The target is the Knr4/Smi1-like domain-containing protein from Gordonia sp.

Target sequence: MEAFQSEGLTPWTALQVQELAAHVDHTLPADLVRFLTEQGSGYVSMRVVPGTSGNGMVGAFCSFQEIVDRFGADYEWVPPGYLAFAYGAGGRLCVELGSETTSRIHWADFDLGEELGLEASDTSEAIMELLFDSLEEFMADFGNWPIV

Starting minibinder sequence: SIEEQIIRVAETALEKGYKINVEKVKEFLREIAKRYAEVGFDLEVADRIVEAIKERKKKIKPPKPRKRTFDLITVLKHVEWQLKQLLEAKRAQ

Predicted starting complex, target first:
């Protein structure tokens, strides 16, 4: 089983992490903070999200600015309590907020959102599919997702 | 090839019933081609991709047409990153 390689990502500064926490009005889980400051944002090999009904792909970990711009921008389908942090196509990879230590990882399935008839301003827990109980489990598995 | 990858992604989206904004995709592909011709992604490649997508739009009759447009531009930004890596590797030689 091949672990994810993060060469080329740009680590976040402590100030950016602090500003993100203020922006989302939540305590960020410690594992997310560690990921952002030790790995960070940028492009990675585009991969197919496993086990979903949609055309989901992930190829980028969002910069702070992308999160701020997207977190209220095109589609508000991701409900409160989640933070979208990675993307490519067909949805958003999100961390569940609320834990101080562990980030549960969900796929926000935008294909399913369309099938449910969501309007652009709707939010829905129904599109949120739990994929991993922690960011560590996600990182250990991500390298095994089929490359596009 | 990158050309084949783009066409496959577009084809899959069309088979799932998504719309594709071909004019916006064409514009973006041609801008990429201006910058990455040195590594083989030139205007001829860009135009071939556009024609392939148009051909697939005519042929594919999805069982469940969708009202949403597939965001192929985001995929193309990732392709541009791949081309940038190739160009940097070539120039480092």
């Amino acid at each position: 089983m091949e672990a994810f390689q993060s060469e080329g990502l740009t680590p976040w500064t402590a100030l950016q992490v602090q500003e993100l926490a203020a922006h989302v009005d939540h305590t960020l889980p410690a594992d997310l903070v560690r990921f952002l400051t030790e790995q960070g944002s940028g492009y990675v090999s585009m991969r197919v999200v496993p086990g979903t009904s949609g055309n989901g792909m992930v190829g980028a970990f969002c910069s702070f600015q992308e999160i701020v711009d997207r977190f209220g921008a095109d589609y508000e389908w991701v409900p409160p309590g989640y933070l979208a942090f990675a993307y490519g196509a067909g949805g958003r990879l999100c961390v569940e907020l609320g834990s101080e230590t562990t980030s549960r990882i969900h796929w926000a399935d935008f294909d399913l959102g369309e099938e449910l008839g969501l309007e652009a301003s709707d939010t829905s827990e129904a599109i949120m599919e739990l994929l991993f109980d922690s960011l560590e489990e996600f990182m250990a598995d991500f390298g095994n997702w089929p490359i596009v | 090839s990158i050309e084949e990858q783009i066409i496959r992604v577009a084809e899959t989206a069309l088979e799932k019933g998504y719309k594709i904004n071909v004019e916006k995709v064409k514009e973006f592909l041609r801008e990429i081609a201006k910058r990455y011709a040195e590594v083989g992604f030139d205007l001829e490649v860009a135009d071939r991709i556009v024609e392939a997508i148009k051909e697939r739009k005519k042929k594919i009759k999805p069982p469940k047409p969708r009202k949403r447009t597939f965001d192929l531009i985001t995929v193309l930004k990732h392709v541009e990153w791949q081309l940038k890596q190739l160009l940097e590797a070539k120039r480092a030689q």

All structures and binding outcomes described here came from computation, and none was measured.

The first step, A13F + K16I, gave a predicted loss. Both positions lay in the binder's first helix, where Ala13 had no steady contact with the target and Lys16 rested against the target's Asn55. The variant could not be placed on the target with confidence, so there were no new contacts to interpret. The bulk of phenylalanine or the loss of lysine's long, charged side chain could have been responsible, and the starting sequence remained the working design.

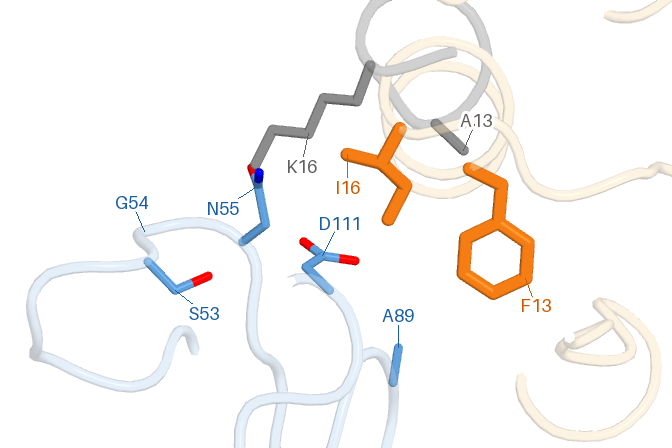
A13F + K16I near the target's Gly54, Asn55 and Asp111, with old side chains in gray, new ones in orange and target residues in blue. Here and below, any dashes link polar atoms that lie close in one sampled model; the description keeps to bonds found in a majority of the models.

With H78Y, in the binder's fourth helix, predicted affinity rose sharply. Histidine had touched the target's Tyr43, Ser45, Met46 and Gly59 and hydrogen-bonded to the backbone of Val44 and Met46. Tyrosine lay along Tyr43, Val44 and Ser45 and formed a hydrogen bond to Ser45.

The pose shifted too. In the binder's first helix, Gln5 let go of the target's Val148, Val9 and Thr12 settled against it, and Lys16 replaced Val9 against the target's Met57. The larger, less polar ring may have suited this stretch of target loop better, although the repositioning could also have contributed. The variant became the working design.

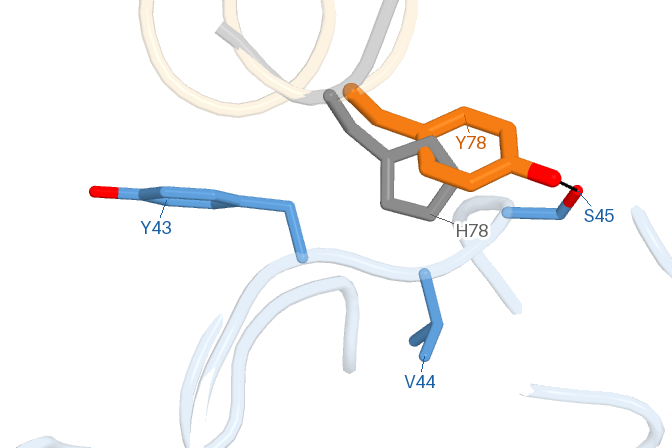
H78Y beside the target's Tyr43, Val44 and Ser45, with the old binder laid onto the new pose.

Y18F + W81Q made the modelled interaction much weaker. Tyr18, in a binder loop, had hydrogen-bonded to the backbone of the target's Gly90, whereas phenylalanine, lacking the hydroxyl, simply rested against Ala89 and Gly90. In the fourth helix, Trp81 had covered the target's Glu7 and Gly8, while glutamine turned to Tyr43 and bonded to its backbone. New contacts elsewhere, with the target's Asn55 and Met46, did not compensate. This step alone could not separate the cost of the hydroxyl from that of the tryptophan ring, and the pair was dropped.

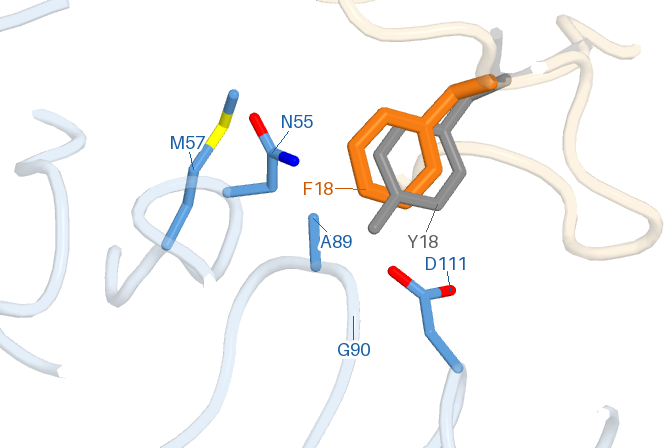
The Y18F substitution near the target's Ala89, Gly90 and Asp111.

The next step, Y18M + R66H, produced a large predicted loss. In the working design, the binder's Tyr18 had its hydrogen bond to the target's Gly90, and Arg66, in another binder loop, formed a salt bridge with the target's Asp111. No reliable pose emerged for the variant. Methionine has no hydroxyl, and histidine is shorter than arginine and mostly uncharged, so either substitution could have removed a polar anchor. Neither was kept.

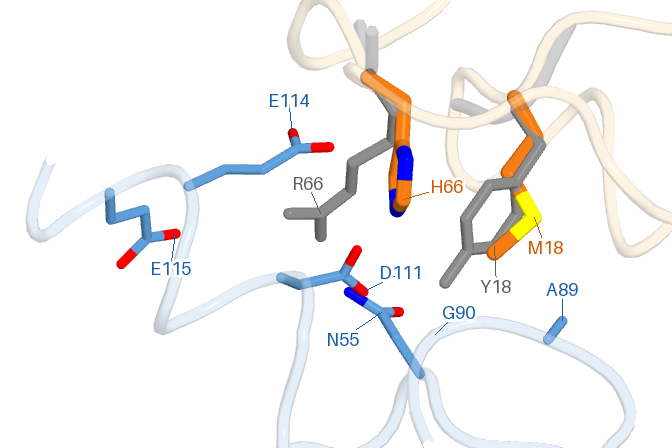
Y18M + R66H near the target's Gly90, Asp111 and Glu115, with the variant laid onto the earlier design's pose.

The modelled interface improved with A37P + T74P. Position 37, in a binder loop, had no steady target contact as either residue. In the fourth helix, Thr74 had touched the target's Tyr43 and Gly59, while proline lay against Tyr43 and Tyr87. Elsewhere, the binder's Val9 reached the target's Met46, and its Arg68 lost a salt bridge with Glu114.

Proline's nonpolar ring often sits well against aromatic side chains, and it also restricts the backbone. Either property might have helped, and an indirect effect from position 37 could not be excluded. Both prolines joined H78Y in the working design.

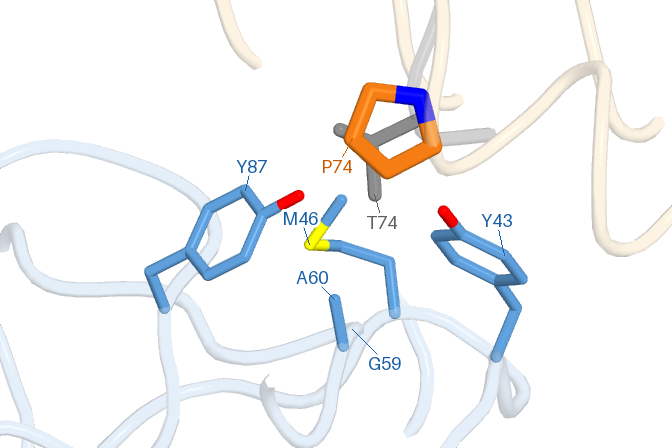
The T74P substitution among the target's Tyr43, Gly59 and Tyr87.

R8K left predicted affinity essentially unchanged. Arg8, in the binder's first helix, had leaned on Val148 at the target's C terminus, and lysine only grazed it. Both side chains are long, flexible and positively charged, and the closer contact made by arginine seemed to add little. The working design kept Arg8.

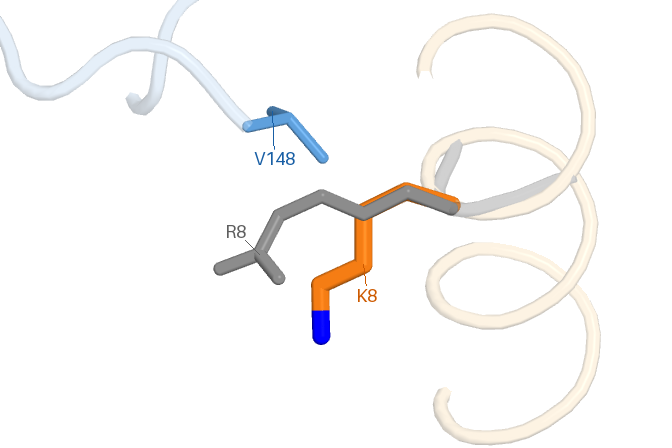
R8K next to the target's Val148.

Y78F also made no appreciable difference to the modelled interaction. Phenylalanine kept the tyrosine's contacts with the target's Tyr43, Val44 and Ser45 and touched Glu7 as well, but it could not hydrogen-bond to Ser45. Because this substitution removed only the hydroxyl, it suggested that the six-membered aromatic ring supplied most of the value of position 78. With no advantage to the change, Tyr78 stayed.

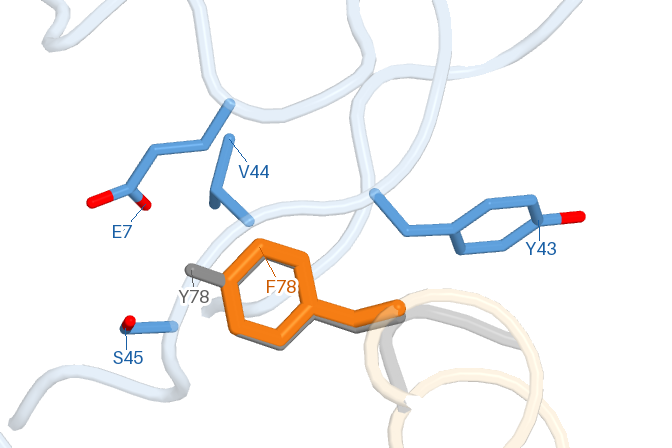
Y78F beside the target's Glu7, Tyr43, Val44 and Ser45.

Predicted affinity fell steeply with V9L. In the binder's first helix, valine and leucine both touched the target's Met46 and Val148, so the contacts did not explain the result. Leucine is one carbon larger and branches farther from the backbone, and it may have fitted less well between these hydrophobic residues. Even a chemically conservative substitution can be costly where shape matters. Val9 was retained.

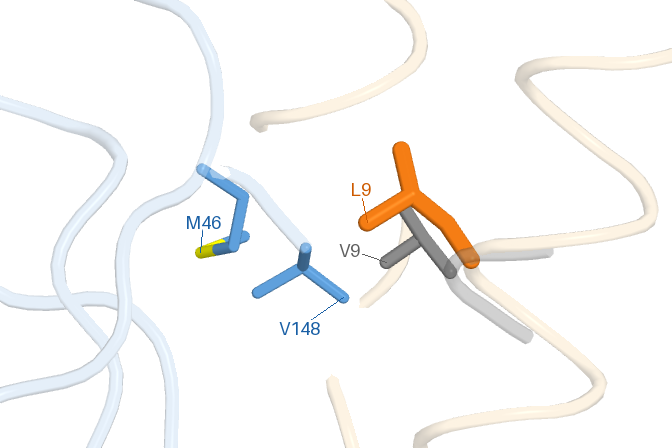
V9L by the target's Met46 and Val148.

After W81K, the modelled interface was about as good as before. The binder's tryptophan had lain over the target's Glu7 and Gly8, whereas lysine hydrogen-bonded to the backbone of Glu7 and Tyr43. The binder's Lys64 also lost its close contact with the target's Glu115.

Polar bonds apparently could stand in for the broad ring at this position. That made Y18F the likelier cause of the earlier predicted loss with Y18F + W81Q, though lysine and glutamine need not behave alike. The working design retained Trp81.

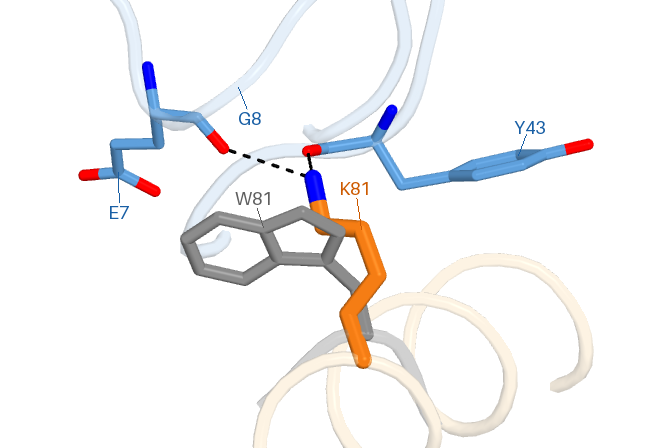
W81K near the target's Glu7, Gly8 and Tyr43.

Combining Y78F + W81K brought neither a predicted gain nor a loss. The binder's Phe78 still lay along the target's Tyr43, Val44 and Ser45, without the hydrogen bond. Lys81 touched the target's Gly8 and bonded to the backbone of Gly8 and Tyr43. Farther away, the backbone of the binder's Lys16 gained a hydrogen bond to Asn55, and Lys64 again loosened against Glu115. Two substitutions that were neutral separately were also neutral together, and the pair was not adopted.

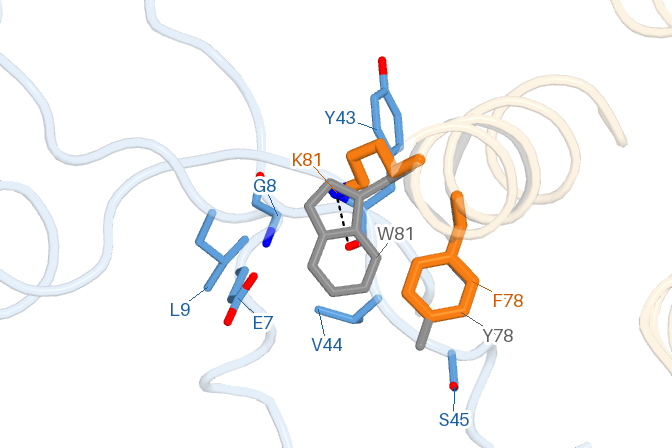
Y78F + W81K with the target's Glu7, Gly8, Tyr43, Val44 and Ser45.

With R68D, predicted affinity held roughly steady. Arg68, in the binder loop leading to the fourth helix, had rested against the target's Phe110, while aspartate made no lasting contact. The binder's Val9 and Lys16 also lost contact with Met46 and Asn55, respectively, and Tyr18 lost the hydrogen bond it made to Asp111 in this working design.

Tolerance of a charge reversal suggested that neither the positive charge at position 68 nor its contact with Phe110 was essential. It also showed that individual contacts could disappear from a model without changing the outcome. Arg68 remained.

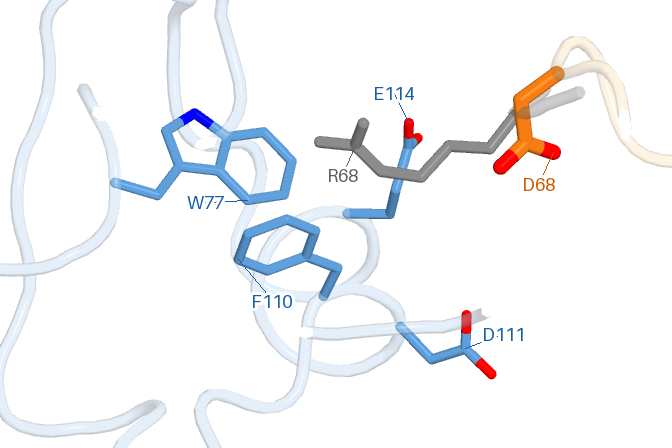
R68D near the target's Trp77, Phe110, Asp111 and Glu114.

Y78V caused the modelled interface to deteriorate badly. Valine still touched the target's Tyr43 and Val44 but lost both the contact and the hydrogen bond with Ser45. Elsewhere, the binder's Tyr18 lost its bond to Asp111, and Lys64 and Arg66 loosened against Glu115 and Asp111, although Arg68 regained a salt bridge with Glu114.

Since phenylalanine had managed without the Ser45 hydrogen bond, the missing ring was the more likely cause. Valine is hydrophobic, but it was probably too short to cover this surface, and it is also less favorable in a helix. The substitution was discarded.

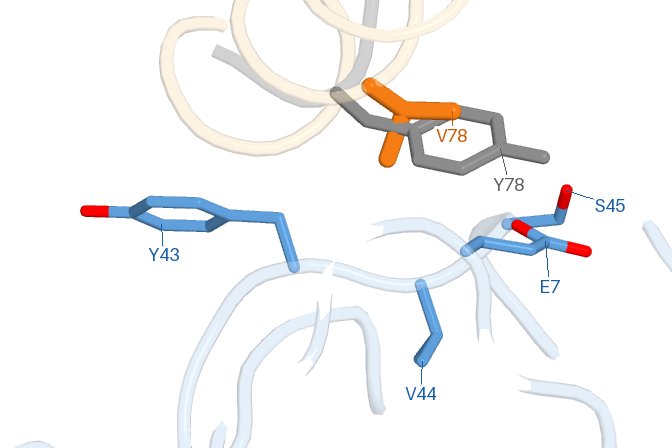
Y78V beside the target's Tyr43, Val44 and Ser45.

The modelled interaction weakened with R8Y. Tyrosine touched the target's Val148 just as arginine had, but other contacts disappeared: the binder's Val9 with Met46, Lys64 with Glu115, and Phe70 with Met57. Given that lysine had been tolerated, position 8 may have preferred a flexible, positively charged side chain to a rigid ring, though the local contact did not show why. The working design was unchanged.

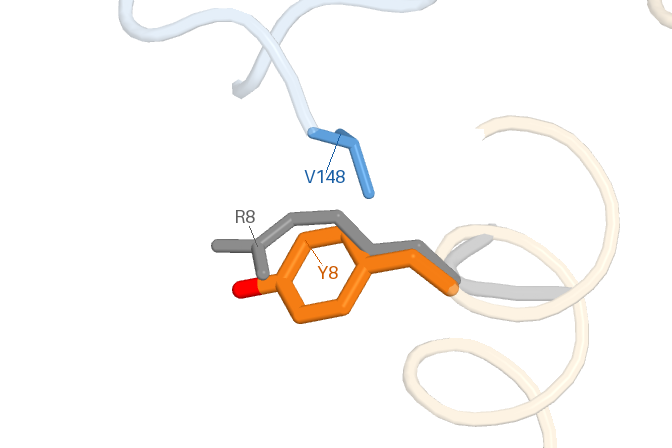
R8Y next to the target's Val148.

R68L resulted in a predicted loss. Leucine kept the arginine's contact with the target's Phe110 and reached Tyr75 and Asp111 as well, so a wider footprint did not account for the outcome. Arginine and aspartate had performed alike here, which suggested that this binder loop favored a polar residue of either charge. Leucine was not carried forward.

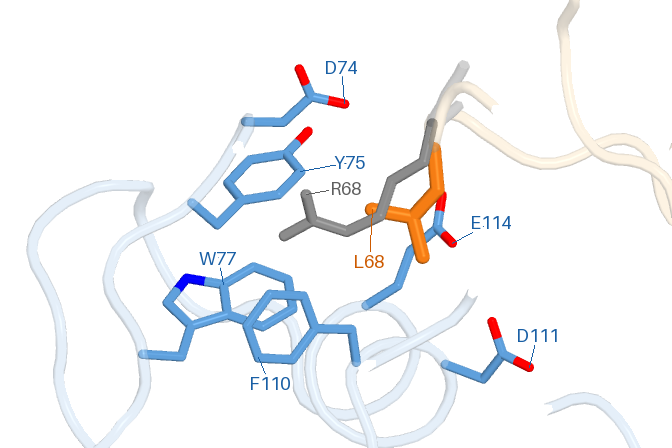
R68L among the target's Tyr75, Phe110 and Asp111.

For R68V, the fall in predicted affinity was large. Valine gave up the contact with the target's Phe110 and only brushed Tyr75 and Glu114. The binder's Arg66 lost its salt bridge with Glu115, Lys64 loosened against the same residue, and Phe70 left Met46, while Thr12 gained contact with Met57.

Losing Phe110 was unlikely to be the whole explanation, because aspartate had lost it harmlessly. A nonpolar side chain that branches next to the backbone may instead have disturbed the loop and the neighbors it held in place. Arg68 was kept.

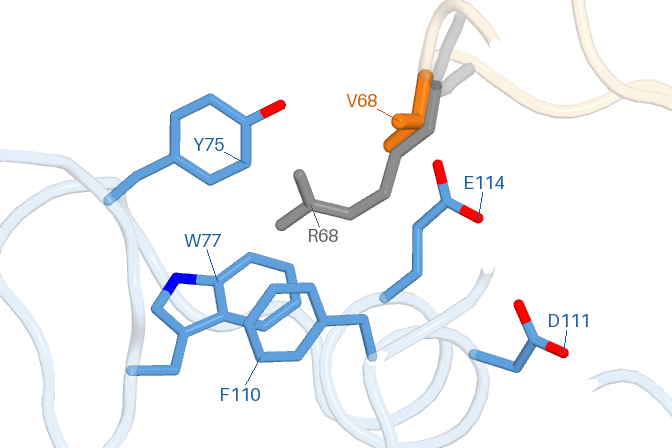
R68V near the target's Tyr75, Phe110 and Glu114.

K54R + V75A had no clear effect on the modelled interaction. Position 54, in the binder's third helix, stayed clear of steady target contact as lysine or arginine. Position 75, in the fourth helix, only skimmed the target's Met46 as valine or alanine. A swap that preserved charge and a trim at a marginal contact plausibly left little for the target to distinguish, and neither was adopted.

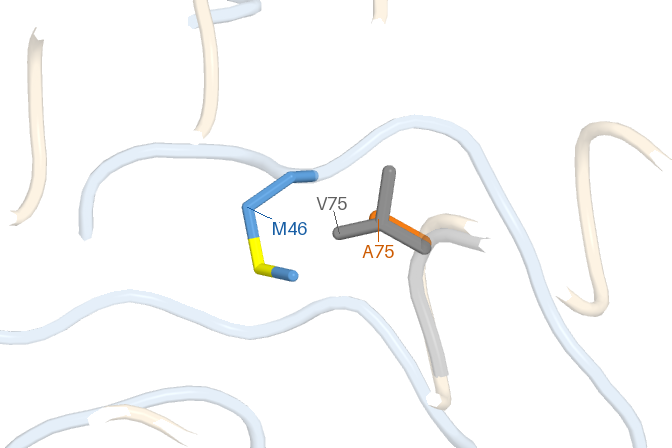
The V75A substitution near the target's Met46.

The best design overall carried A37P + T74P + H78Y. Its modelled interaction was much stronger than that of the starting binder, and its interface was predicted with confidence.

Final sequence: SIEEQIIRVAETALEKGYKINVEKVKEFLREIAKRYPEVGFDLEVADRIVEAIKERKKKIKPPKPRKRTFDLIPVLKYVEWQLKQLLEAKRAQ

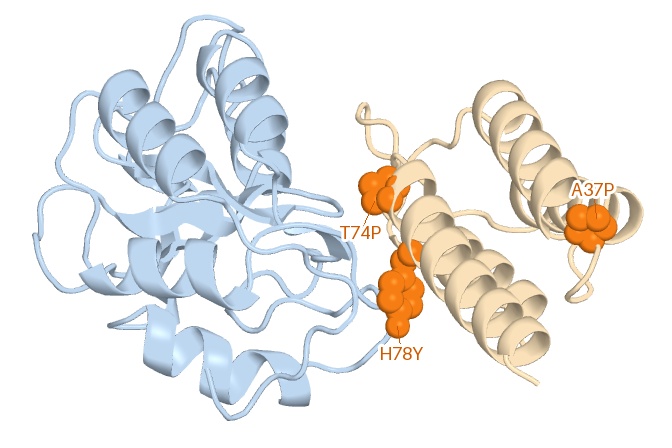
The whole final complex, with the target in pale blue, the binder in pale orange and the side chains that differ from the start as orange spheres.

Taken together, the predictions favored a six-membered aromatic ring at binder position 78, lying along the target's Tyr43, Val44 and Ser45. Tyrosine and phenylalanine served equally, while histidine and valine did much worse. Nearby, Pro74 against the target's Tyr43 and Tyr87 was favored, though it was tested only together with Pro37. Position 81 accepted either tryptophan or lysine by the target's Glu7 and Gly8. In the binder's first helix, the models preferred the compact Val9 against Met46 and Val148, with arginine or lysine at position 8.

On the target's acidic patch, the final model had the binder's Tyr18 hydrogen-bonded to Asp111 and its Lys64 and Arg66 in salt bridges with Glu115. The binder's Lys16 lay by the target's Gly54, Asn55 and Met57, and its Phe70 against Met46, Met57 and Ala89. The predictions supported keeping Lys16, Tyr18 and Arg66, although each was changed only in a pair, and Lys64 and Phe70 were never varied. Position 68 did best with a charged residue of either sign. The models argued against leucine at position 9, tyrosine at position 8, leucine or valine at position 68, and a small side chain in place of the ring at position 78.